# A minibinder against a DUF4352 domain-containing protein from Micromonospora

The starting design was a helical minibinder of 64 residues that lay against its target, a DUF4352 domain-containing protein from Micromonospora, by way of helices 2 and 3.

Target sequence: MRRTTTLALAATALVALGCGAGSTDETSSSADDSAAKSEEKAAKTAKIGQPARDGKFEFTVKSSKCGVAKVGTSMLGDKAQGQFCLVTVNVKNIGKEAQMLDSSSQKAYAADGTEYSSDTEAGLYANEDQSTFFEEINPGNQVTGVFVFDIPKSVKLTKLELHDSMFSGGVTVALS

Starting binder: DNTELIKAIEDLISKIGDDMTDSEVLYKFYQVYKEYAKTEEEKRIIIDYYIEVLRERKEKRRRQ

Helix 2 of the binder covered target M100 and M166 and hydrogen-bonded to target D102, S104 and S105. Helix 3 ran past target L124 and ended in basic residues facing target D78, D119, E121 and D150. Both helices rested on target F134. All structures and binding effects here were computed, not measured, and may be mistaken.

## Position 30 and the acidic patch

The first mutant combined Y30F and K43P, and its predicted affinity fell sharply. Binder Y30 had packed against target M100 and E136 and hydrogen-bonded to the latter, while K43 only grazed target E135. The mutant could not be placed reliably on the target. Phenylalanine lacks the hydroxyl, and proline may have disrupted helix 3, but the effects were not separable.

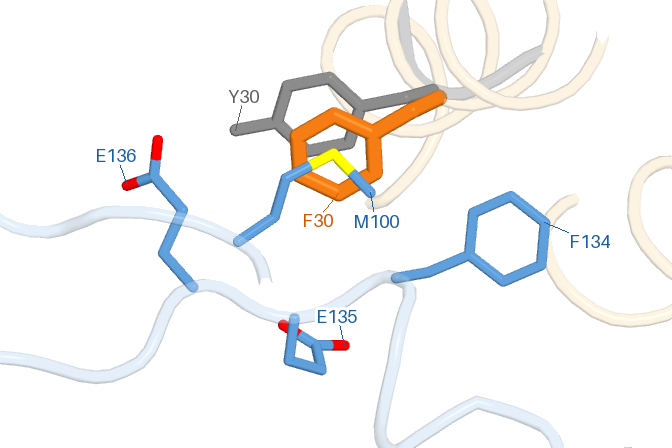
Y30F (old side chain gray, new orange, target residues blue) laid onto the earlier pose, with target M100, F134, E135 and E136. Here and below, any dashes link polar atoms that lie close in one sampled model; the description keeps to bonds found in a majority of the models.

Set against the current lead, the mutant with Y30L and K58R was a far weaker binder in the model. Binder K58 had formed salt bridges with target D78, D119 and E121. No dependable pose emerged, leaving the fate of these bridges, and each edit's share of the loss, unknown.

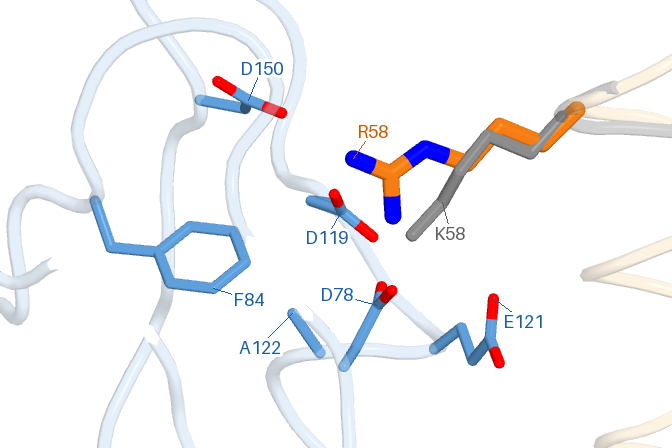
K58R laid onto the earlier pose, with target D78, D119, E121 and D150.

The computed effect of L54F with K58R was negative. Binder L54 had rested on target T120 and E121, where an aromatic ring may have been too bulky. The pose was again uncertain, however, and the arginine could equally have been responsible.

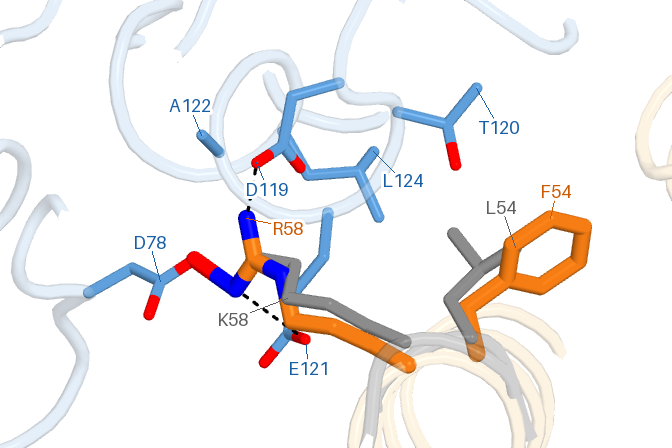
L54F and K58R, with target D78, D119, T120, E121 and L124.

As for Y30Q, the binder was expected to bind about as well as before. Glutamine gave up target E136, but packed against target M100 and F134 and hydrogen-bonded to the backbone of target L101 and F133. These gains may have been offset by weaker packing elsewhere, as binder L26 left target M100 and K58 no longer lay against target E121.

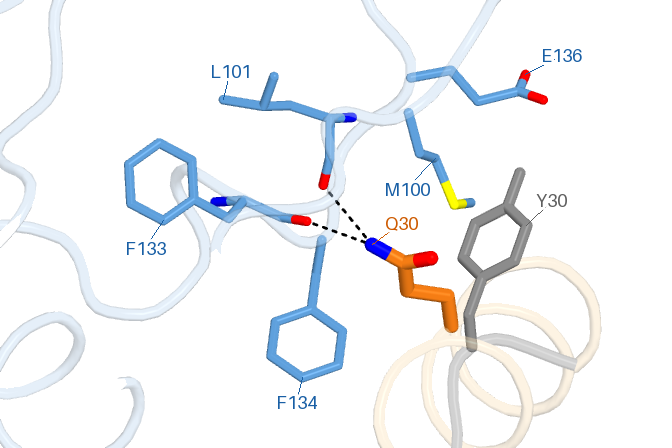
Y30Q, with target M100, L101, F133, F134 and E136.

For this binder, K58R alone was predicted to hinder binding. Arginine kept the lysine's salt bridges, but neither it nor binder R55 still packed against target E121. The broad guanidinium group probably fitted the acidic patch less well than lysine's compact tip.

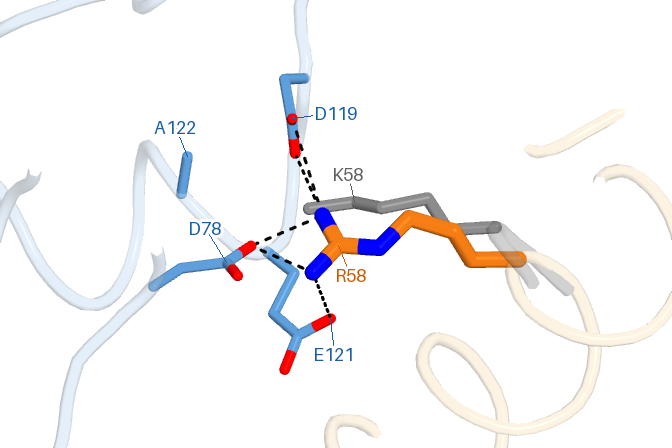
K58R, with target D78, D119, E121 and A122.

## Helix 2 and the surface around target F134

The net prediction for S23P with L26I was poorer binding. Binder S23 had hydrogen-bonded to target D102, S104 and S105, whereas proline, with neither hydroxyl nor backbone NH, merely touched target S104 and M166. Isoleucine kept target M100 and F134 but lost D102. Either edit could have contributed.

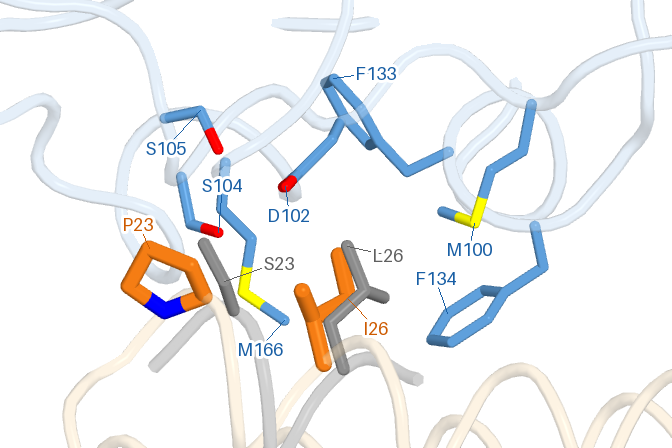
S23P and L26I, with target M100, D102, S104, S105, F134 and M166.

Predicted affinity went down for Y50V. Binder Y50 had spanned target L124 and F134, but valine reached only F134, and binder L26 lost its packing against target M100 and D102. Valine was apparently too short to cover this hydrophobic surface.

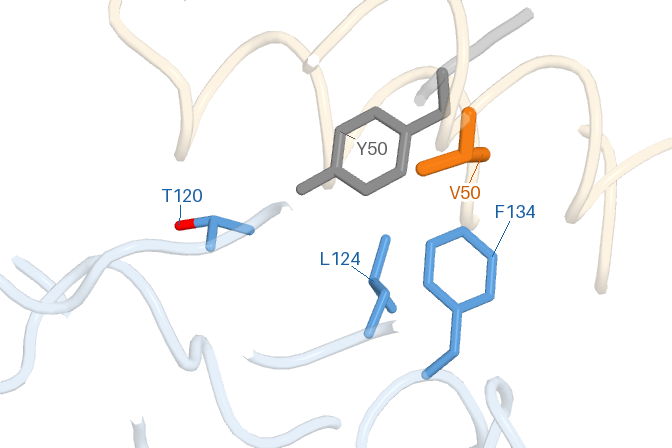
Y50V, with target T120, L124 and F134.

The Y30S mutant was modelled as roughly equivalent to the current lead. Serine retained contact with target M100 and lost E136. Together with the glutamine result, this suggested that neither the ring nor its hydrogen bond to target E136 was essential.

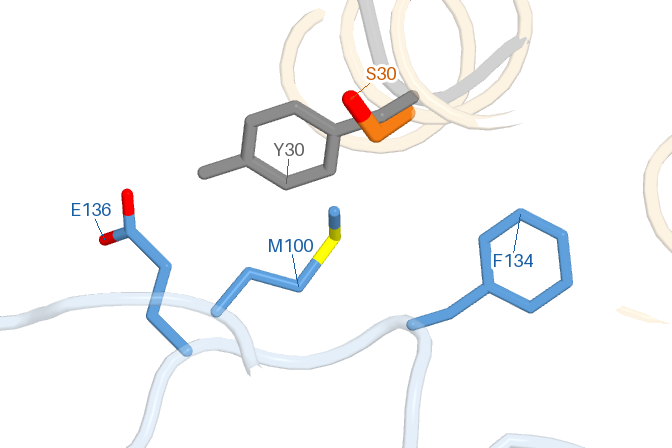
Y30S, with target M100, F134 and E136.

The predicted effect of S23D with K58Y was strongly negative, and no reliable pose was found. Aspartate would have brought a negative charge near target D102, while tyrosine removed the positive charge facing the acidic patch. Both were plausible causes.

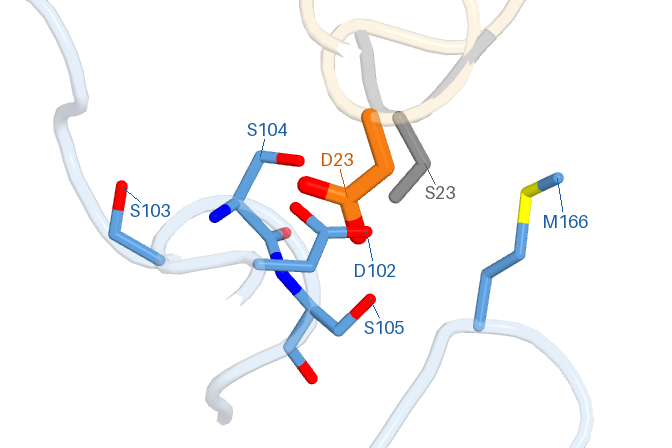
S23D laid onto the earlier pose, with target D102, S104, S105 and M166.

With F29A and Y50E, the binder ended up binding far worse in the model, without a trustworthy pose. Both original rings had packed against target F134. Replacing them with a methyl group and a carboxylate presumably stripped away hydrophobic cover, although their separate costs were unknown.

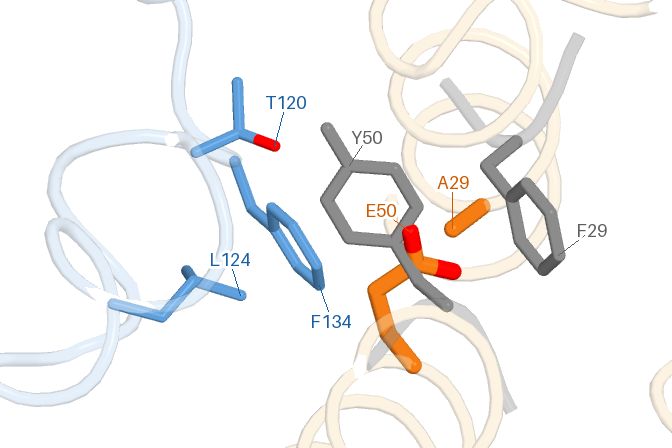
F29A and Y50E, with target T120, L124 and F134.

Y27F with Y33P was predicted to hinder binding severely, and this mutant's position was also unresolved. Binder Y27 had lain on target M100 and M166, and Y33 on target F134 and E135. Proline within helix 2 seemed the likelier culprit, but neither edit was tested alone.

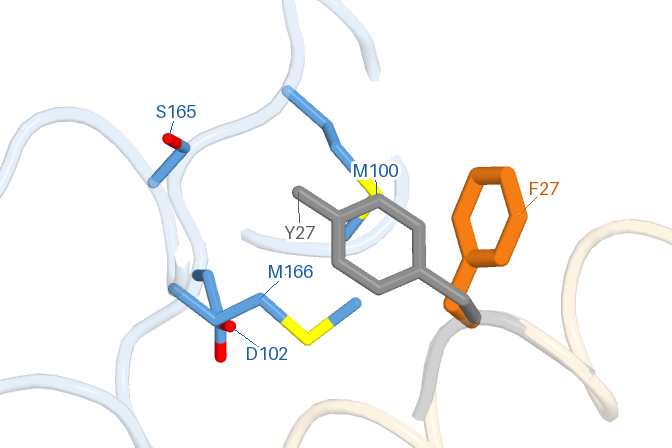
Y27F laid onto the earlier pose, with target M100, D102 and M166.

## Contacts with target L124, F134, M166 and E121

The computed result for Y50F was improved binding. Phenylalanine kept target L124 and F134 and added T120, although binder S23 lost hydrogen bonding to target S104. Given the valine result, the site appeared to prefer a large, fully nonpolar side chain. Y50F was carried forward in the current lead.

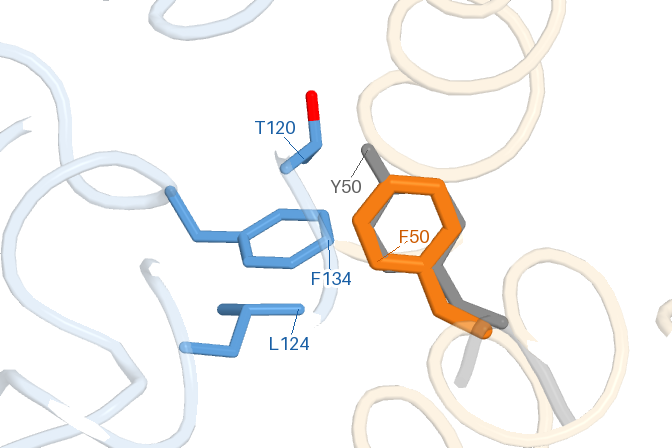
Y50F, with target T120, L124 and F134.

Predicted affinity dropped with Y33I. Isoleucine still touched target F134 but lacked the tyrosine's packing and hydrogen bond with target E135. Binder F29 also came off target F134, and K58 lost its packing against target E121. New contacts from binder R44 and I51 to target D129 and Q130, respectively, apparently did not compensate.

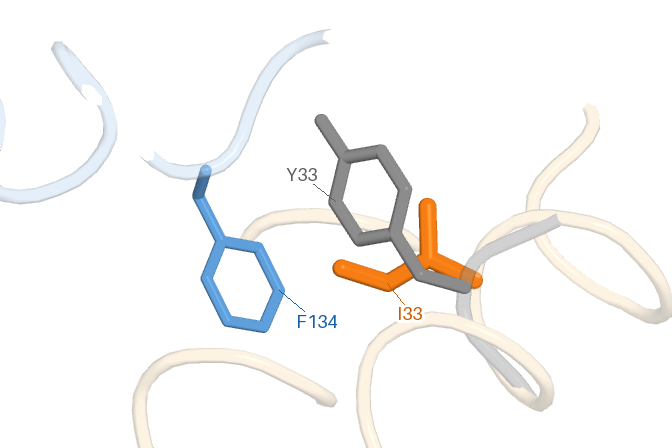
Y33I, with the old binder laid onto the new pose, beside target F134.

Compared with the current lead, the E24Y mutant was a weaker binder by prediction. Binder E24 had packed against target M166, whereas tyrosine made no lasting contact with the target. A flexible chain may have settled on the methionine more readily than a rigid ring.

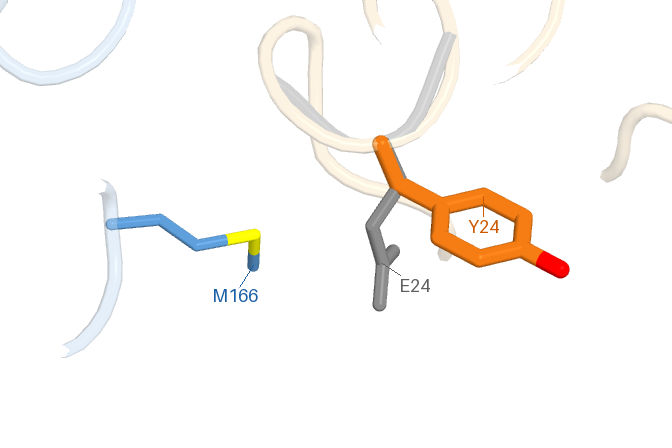
E24Y, with target M166.

The modelled effect of K58R, now in the Y50F background, was strongly negative. The salt bridges to target D78, D119 and E121 survived, and packing against E121 was again lost. This reinforced the preference for lysine, although the contacts did not explain the size of the drop.

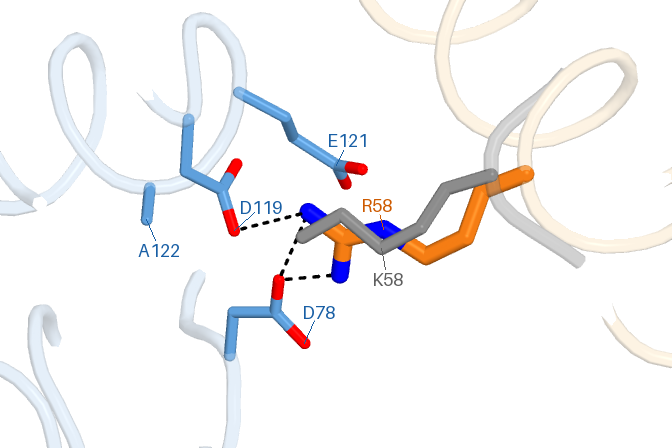
K58R, with target D78, D119, E121 and A122.

## The methionine surface and the region around target T120

With E24M and Y30Q together, the binder was expected to bind better. Methionine kept the contact with target M166, and glutamine again hydrogen-bonded to the backbone of target L101 and F133. Binder R44 and I51 gained contacts with target D129 and Q130, while S23 lost its bond to target D102 and L26 left target M100. Y30Q had been neutral in the starting design, but E24M was never tested alone, so credit could not be assigned. Both edits entered the current lead.

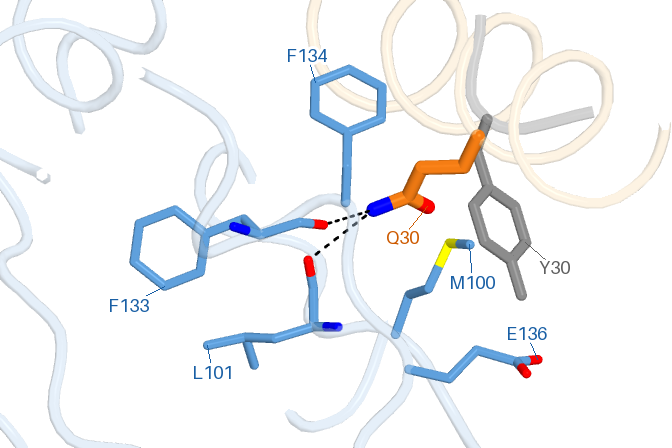
Y30Q, with target M100, L101, F133, F134 and E136.

G17D with L54V was predicted to help binding. Binder position 17, in a loop, made no persistent target contact before or after, and valine retained the leucine's packing against target T120 and E121. Binder D22 gained packing and a hydrogen bond with target T120, and K34 exchanged a salt bridge with target E136 for contact with M100. The helices may have settled differently, through either edit. Both were kept.

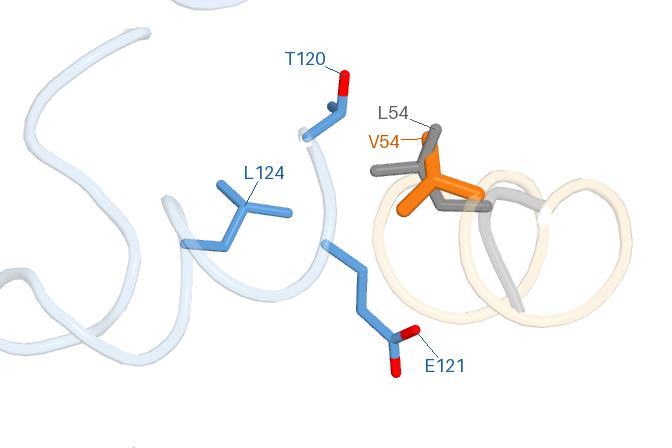
L54V, with target T120, E121 and L124.

The prediction for D22E with I47V was poorer binding. Glutamate lost the aspartate's hydrogen bond and only brushed target S104 and T120, while valine kept target F134 but no longer reached Q130 or S131. Binder S23 lost bonds to the target backbone, and F29 left target F134. New salt bridges from binder K34 and K43 to target E136 and E135 apparently fell short of compensating, and neither edit was retained.

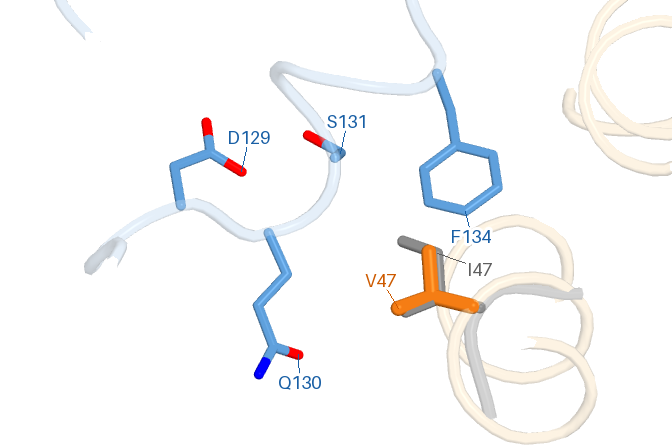
I47V, with target D129, Q130, S131 and F134.

## The interface as a whole

The best design carried G17D, E24M, Y30Q, Y50F and L54V. It was predicted to bind far better than the starting design, and its interface was modelled with confidence.

Final binder: DNTELIKAIEDLISKIDDDMTDSMVLYKFQQVYKEYAKTEEEKRIIIDYFIEVVRERKEKRRRQ

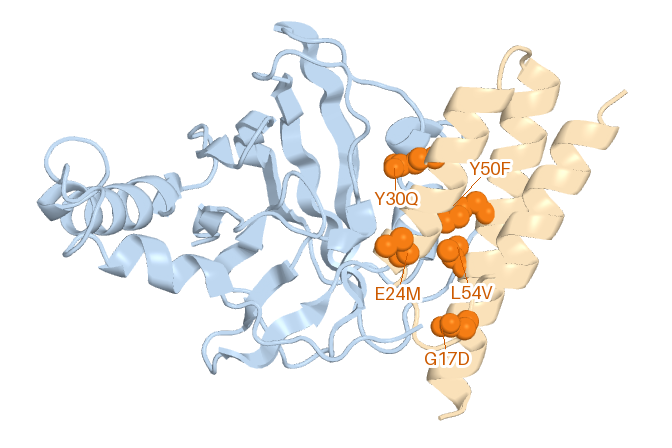
The final complex, with the target pale blue, the binder pale orange and side chains that differ from the start as orange spheres.

The predictions favored a hydrophobic center over target F134, built from binder L26, F29, Y33, I47 and F50. Position 50, which also covered target L124 and T120, did best with phenylalanine, and position 33 did better with tyrosine than isoleucine. Position 30 tolerated serine or glutamine, the latter reaching the target backbone. Flexible methionine at 24 and a small aliphatic residue at 54 suited target M166 and T120, although both arrived with partner edits.

Around this center, the favored design kept short hydrogen-bonding residues, D22 and S23, against target T120 and the D102–S105 stretch. Binder K58, flanked by R55 and R62, met the acidic patch. The predictions argued against arginine at 58, valine at 50 and tyrosine at 24. On the weaker evidence of paired edits, they also discouraged proline in the binding helices, acidic residues at 23 or 50, and shortening of the side chains that covered target F134.